Side-chain requirements for a nanobody against a mannitol-specific enzyme IIA

The target is the mannitol-specific phosphotransferase enzyme IIA component from Bacillota, part of the bacterial system that couples sugar uptake to phosphorylation. The site considered here combines a largely hydrophobic helical surface with a border of charged and polar residues.

Target sequence: MPFIQTEMIRLNQTFNTTAEAINAAGEVLHAAGCVSPAYIEAMHERQALSSVYIGNQVAIPHGTEEAKSAVQKTGISIIQVPEGVDFGGKTAKLVIGIAGVNDEHLELLSQIAVICSDEDNVERLVRAETKEEILSLFMEEVA

Starting nanobody (VHH) sequence: DVQLQASGGGSVQAGGSLRLSCVASQNISIFFSHGWYRQVPGSQRERVALIVLGDIGYAGSVEGRFTISRDNAKNSIYLQMNNLKPEDSAVYYCRASNKYDYWGQGTQVTVSS

Computed backbone of the complex, before any changes:
Amino acid sequence: MPFIQTEMIRLNQTFNTTAEAINAAGEVLHAAGCVSPAYIEAMHERQALSSVYIGNQVAIPHGTEEAKSAVQKTGISIIQVPEGVDFGGKTAKLVIGIAGVNDEHLELLSQIAVICSDEDNVERLVRAETKEEILSLFMEEVA
Amino acid sequence: DVQLQASGGGSVQAGGSLRLSCVASQNISIFFSHGWYRQVPGSQRERVALIVLGDIGYAGSVEGRFTISRDNAKNSIYLQMNNLKPEDSAVYYCRASNKYDYWGQGTQVTVSS
């Protein structure tokens, strides 16, 4: 079952602050009907507790556990940030928003972390010139 | 190479408590996911508790009774199990993940009514 569609992908974005990047990742999820606006606030709260940066220039904004009522359906947003954006003193070039119903968000966090633990995968995602290239890589690794 | 050693299982009466431990052969900070799973013979292994990048989730059947935690200084992951029920009887496996999956050998928990 696909969690990602090309409408969930933003190429070549530039942000000056962590908050801008989190807002962008959350607004993609909101526009797709995955979350209510309250979830975006919860994504900021989650970052403030401890950074959502996972290494290899990847951040995975997601809401607190208390915000699960703000998730209508499972979805992933993928924001390519070639120039990088700060996440708690670390530079992220991929910002991947995650919302999951029930237990799906932890499964998604784990799957995304596995995919992004491979430096070659991250380099391919950051270098991708089309949304289809990004989608194709996630379908390869998830399938 | 990473090895996980699970321990702390045993027999206990319903309502009792046990604390499971999982010791890693390497620094557990290299993992972004830790979990406890359980299996009864003839069934699939089921997730009991999970930590992913600081977020914690529990199976509904154990929520409020079990607590997963980690101690980086001891390279250990724990499962505190309170108010145990006979249906909690199973072999419990710890899991740690980065781009590879690692499993402990299992520890038996038996809860008698």

All structures and outcomes described here are computed, and none is measured in an experiment. Residues are numbered sequentially along each chain, without an antibody numbering scheme.

In the starting model, the binder's CDR2 loop supplies most of the interface. Its L50 and V52 rest on target L106, with V52 also reaching L109 and S110, while binder L53 meets target I54 and binder D55 pairs with target R46. From CDR1, F32 lies against target A113, V114 and S117, and the binder's framework residue R47 forms salt bridges with target D103 and E107. Each design is made from, and compared with, the best one so far, called the incumbent.

1. Swapping D to Y at position 55, in CDR2, is expected to reduce affinity. The aspartate forms a salt bridge with target R46, hydrogen-bonds to H62 and packs against H62 and L109. Tyrosine removes the charge and adds a large ring, which probably suits this polar spot poorly, although the model cannot place the variant reliably. The starting design remains the incumbent.

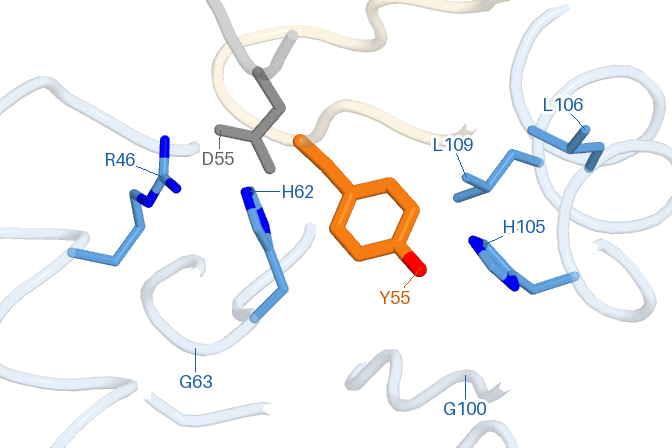
The D to Y swap at position 55 near target R46, H62, L106 and L109, with the old side chain in gray, the new one in orange and target residues in blue. These views use one predicted model apiece and draw its polar contacts as dashes; the text goes by what most predictions agree on, which may be fewer bonds.

2. Two CDR2 swaps together, I to H at position 56 and G to A at position 57, give a poorer predicted binder. Both original residues only graze target L106, and I56 also brushes target E65. These faint contacts do not explain the loss, and no dependable pose emerges for the variant. Neither swap can be blamed alone, and both are dropped.

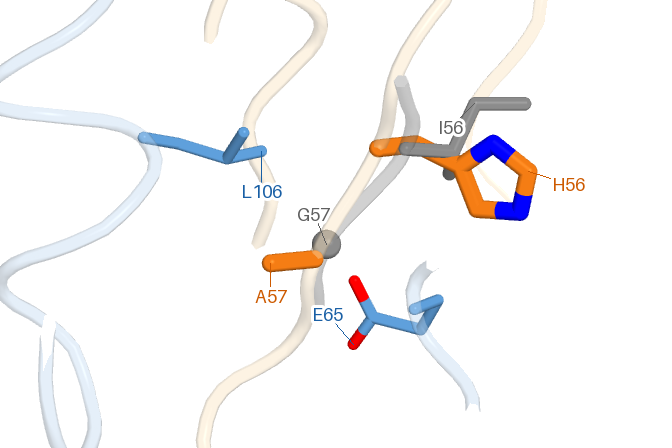
The swaps I to H at position 56 and G to A at position 57, with target E65 and L106.

3. With L to A at position 50, in CDR2, predicted binding is essentially unchanged. Leucine packs against target L106, which the shorter alanine scarcely reaches. This particular hydrophobic contact therefore seems to contribute little, and the incumbent keeps its leucine.

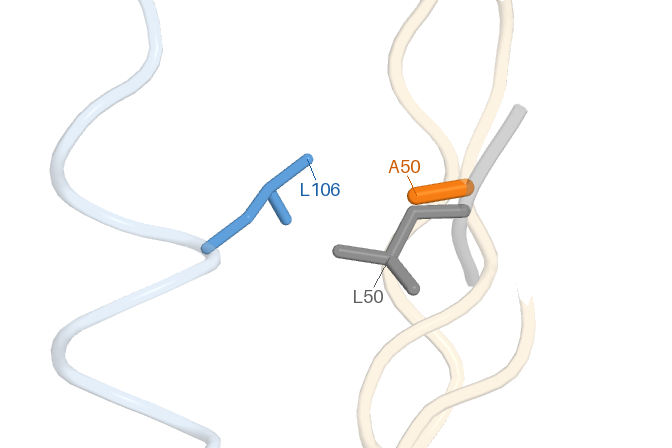
The L to A swap at position 50 beside target L106.

4. Swapping Y to M at position 58, in CDR2, leaves expected affinity about where it was. The tyrosine makes only glancing contact with target D103, and methionine finds no consistent partner, as befits a position at the edge of the interface. The swap is not retained.

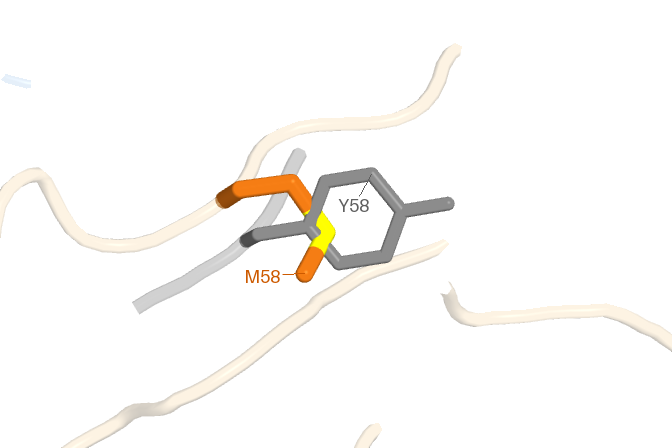
The Y to M swap at position 58, with no target residue near enough to be drawn.

5. The design with L to F at position 53, in CDR2, is a better predicted binder. The backbone hydrogen bond to target R46 and the contact with target I54 persist, and the ring now also reaches L109 and A113. Fuller coverage of this hydrophobic patch plausibly outweighs the contacts lost elsewhere: binder F32 with target S117, binder D55 with target L109, and the salt bridge from binder R47 to target D103. This design becomes the incumbent.

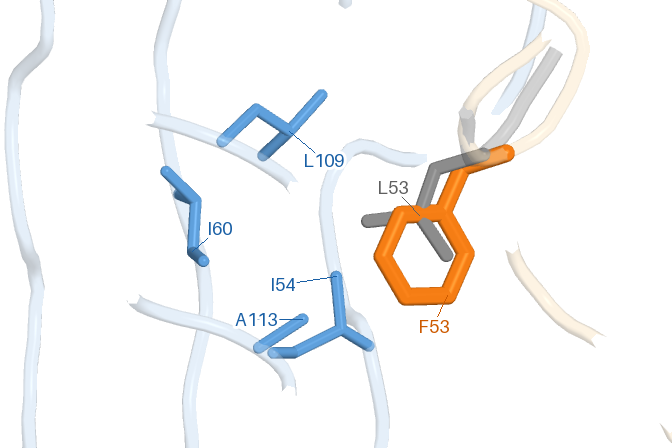
The L to F swap at position 53 among target I54, I60, L109 and A113.

6. Predicted binding is stronger after swapping G to D at position 54, in CDR2. Glycine has no stable contact with the target, whereas aspartate hydrogen-bonds to target S50, and binder F32 regains its contact with target S117. A carboxylate is a good acceptor for a serine hydroxyl, so the added bond is a likely source of the gain. D54 is carried forward alongside F53.

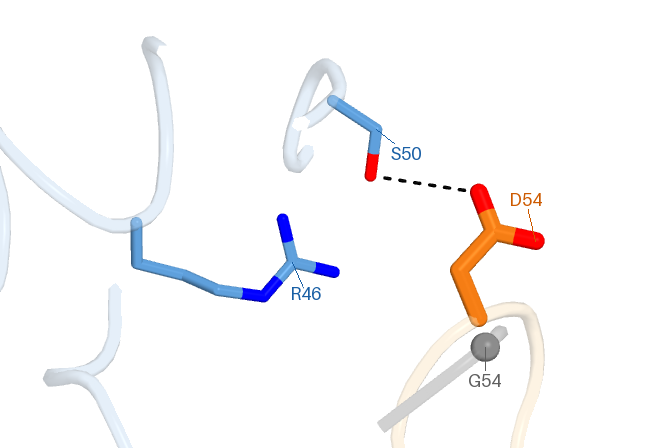
The G to D swap at position 54, with target R46 and S50.

7. Exchanging I to L at position 56 makes no appreciable difference to predicted binding. Either isomer only skims target E65 and L106, so moving the branch point of this CDR2 side chain alters little at the interface. The incumbent stands.

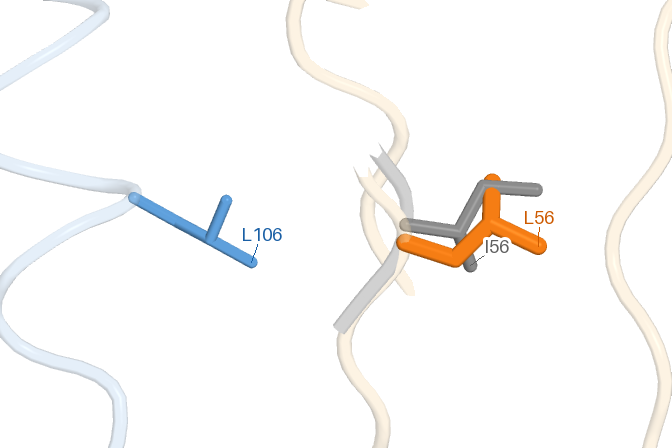
The I to L swap at position 56 near target L106.

8. Swapping G to F at position 57 is expected to reduce affinity sharply. The glycine lies just within reach of target L106, and with phenylalanine the model finds no convincing arrangement of the complex. There may be no room for a ring here, or CDR2 may need a backbone conformation that glycine adopts more easily. Either reading fits design 2, which includes alanine at this position, and G57 stays.

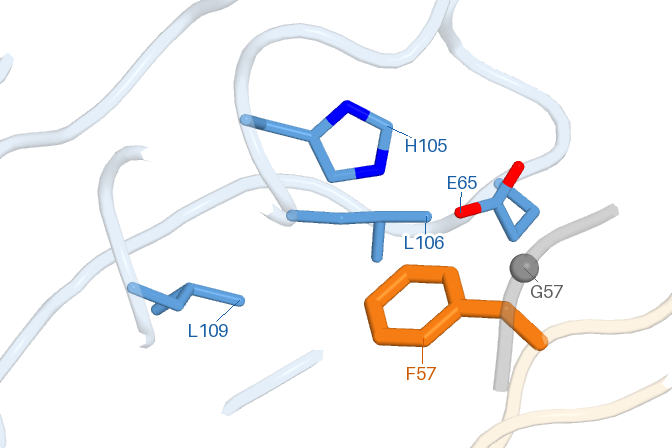
The G to F swap at position 57, with target E65, H105, L106 and L109.

9. The design carrying Y to H at position 58 is about as good a predicted binder as the incumbent. Histidine, like tyrosine, only brushes target D103. Together with the methionine result, this suggests that the target asks little of this side chain, and the tyrosine is left in place.

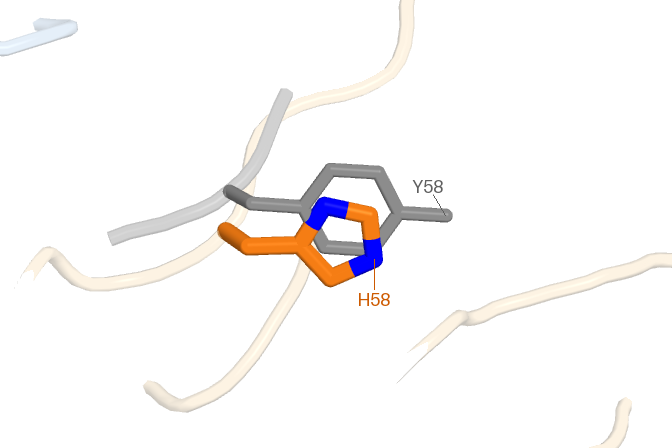
The Y to H swap at position 58, where no target residue lies close enough to appear.

10. Combining V to P at position 52 with I to T at position 56, both in CDR2, makes predicted binding much weaker. V52 sits centrally against target L106, L109 and S110, while I56 is peripheral, and the variant has no trustworthy pose. Proline restricts the backbone and removes an amide hydrogen, so it could distort the loop, but its effect cannot be separated from that of the threonine. Both swaps are discarded.

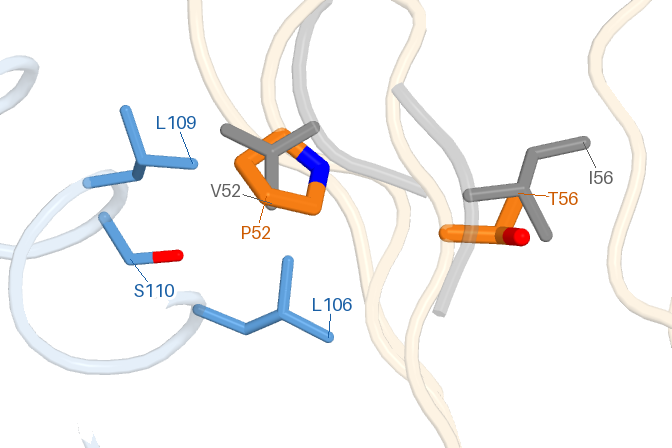
The swaps V to P at position 52 and I to T at position 56, with target L106, L109 and S110.

11. Swapping D to N at position 55 yields a far poorer predicted binder. In the incumbent, the aspartate forms a salt bridge with target R46, hydrogen-bonds to H62 and lies against H62 and L106. Asparagine makes only a hydrogen bond to R46; in addition, binder F53 loses target L109 and binder D54 loses its bond to target S50. Because asparagine is nearly the same size as aspartate, the negative charge appears to be what matters, in agreement with the tyrosine result. D55 is kept.

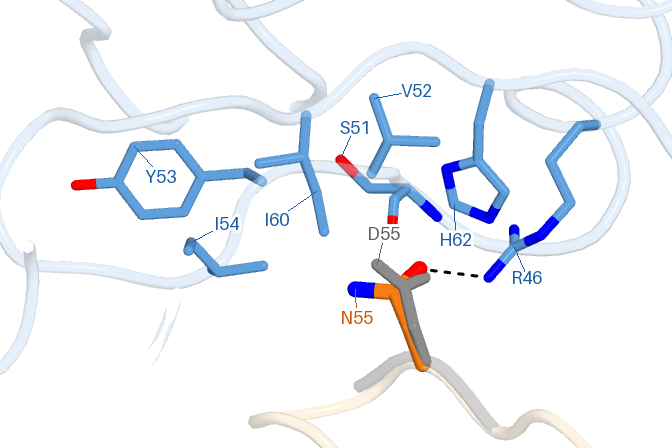
The D to N swap at position 55, with the old binder laid onto the new pose near target R46, I54, I60 and H62.

12. The pair D to L at position 54 and G to A at position 57 is expected to reduce affinity greatly. Leucine cannot reproduce the aspartate's hydrogen bond to target S50, and alanine adds a methyl group where glycine lightly touches target L106. Either change in CDR2 could contribute, and the modelled complex is too uncertain to distinguish them. The incumbent is unchanged.

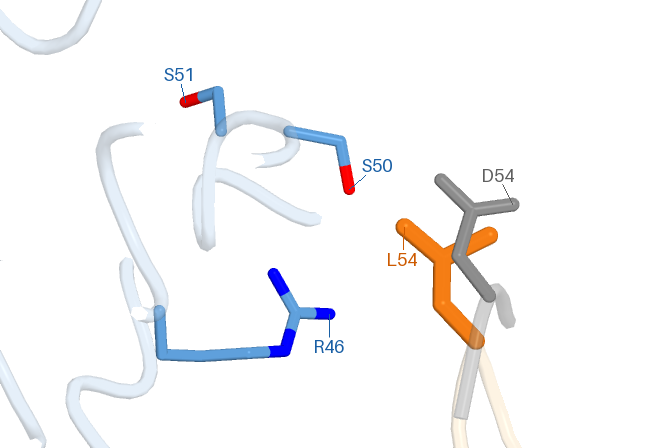
The D to L swap at position 54, with target R46, S50 and S51.

13. Predicted affinity holds roughly level with L to Q at position 50. Glutamine rests on target L106 as leucine does, while binder R47 recovers its salt bridge with target D103 and binder D55 loses contact with L106. Position 50 thus seems to tolerate a polar side chain as well as a small one. The swap is not adopted.

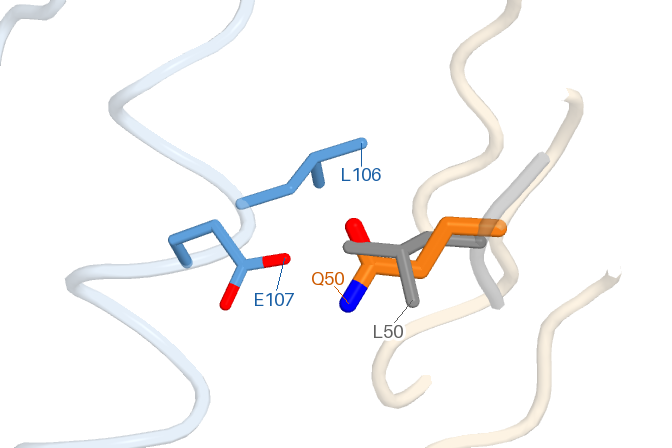
The L to Q swap at position 50 beside target L106 and E107.

14. Swapping S to D at position 33, in CDR1, is expected to enhance affinity. Serine hardly reaches target S110, whereas aspartate packs against it and forms a hydrogen bond. The pose also shifts: binder F31 settles onto target I54, G55 and N56, and binder F32 leaves target A113, V114 and S117. The gain may come from the new bond, the repositioning or both, and D33 joins the incumbent.

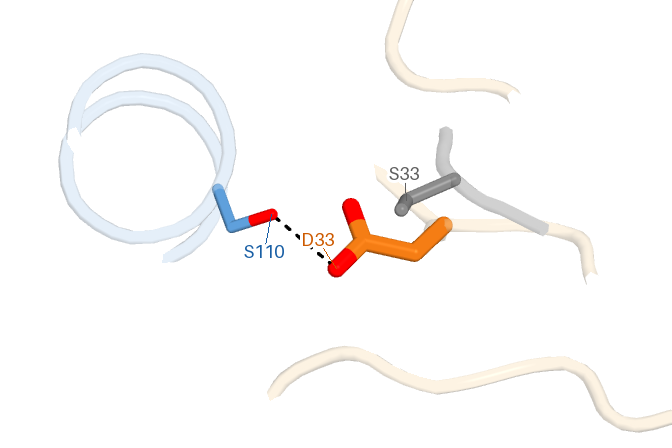
The S to D swap at position 33 next to target S110.

15. Together, F to H at position 32 in CDR1 and L to V at position 50 in CDR2 produce a better predicted binder. In the shifted incumbent F32 has no lasting contact, but histidine hydrogen-bonds to both the backbone and the side chain of target S110 and packs against S110 and A113. Position 50 only grazes target L106 before and after. Binder D55 gains contact with L106, and binder F31 leaves target I54, G55 and N56. The contacts point to the polar histidine ring as a possible cause, but no design isolates either swap. Both are kept.

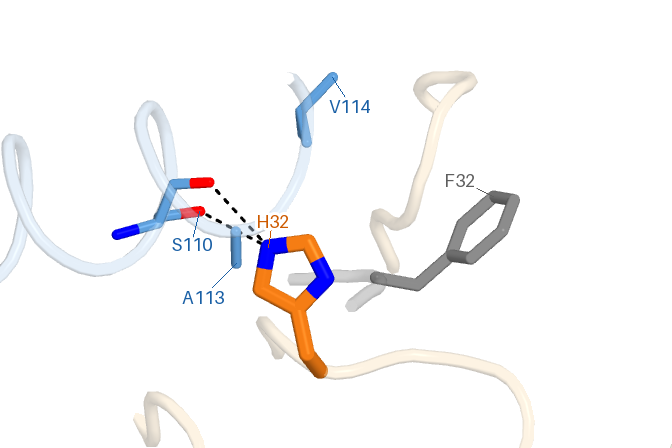
The F to H swap at position 32, with target S110, A113 and V114.

Design 15 is the best overall, with a confidently modelled interface and far stronger predicted binding than the starting nanobody. It differs from the start in carrying H32, D33, V50, F53 and D54.

Final sequence: DVQLQASGGGSVQAGGSLRLSCVASQNISIFHDHGWYRQVPGSQRERVAVIVFDDIGYAGSVEGRFTISRDNAKNSIYLQMNNLKPEDSAVYYCRASNKYDYWGQGTQVTVSS

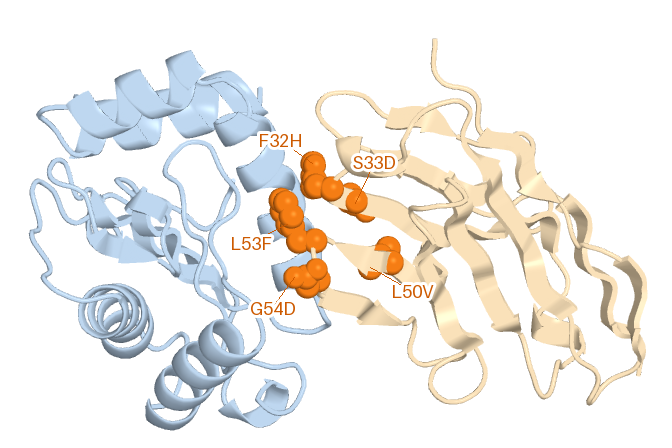
The whole final complex, with the target in pale blue, the binder in pale orange and the side chains that differ from the start as orange spheres.

Against this target, the predictions favor a hydrophobic center surrounded by specific polar contacts. At the center, binder V52 covers target L106, L109 and S110, and an aromatic ring at binder position 53 spans target I54, L109 and A113. The clearest requirement is a small, negatively charged side chain at binder position 55, facing target R46 and H62. Aspartates at binder positions 54 and 33 add hydrogen bonds to target S50 and S110, respectively. Binder H32 also engages S110, although its benefit is seen only together with V50. In the framework, R47 keeps a salt bridge with target E107, while E63 lies near the like-charged target E65, a possible repulsion that remains untested.

Binder positions 50 and 58 tolerate the single swaps tried, and position 56 accepts leucine, all without predicted gain. The predictions disfavor removing the charge at position 55 or placing a bulky side chain at position 57, where glycine is the safest choice. Proline at 52, leucine at 54, histidine or threonine at 56 and alanine at 57 also warrant caution, though each appears only in a paired swap that weakens predicted binding.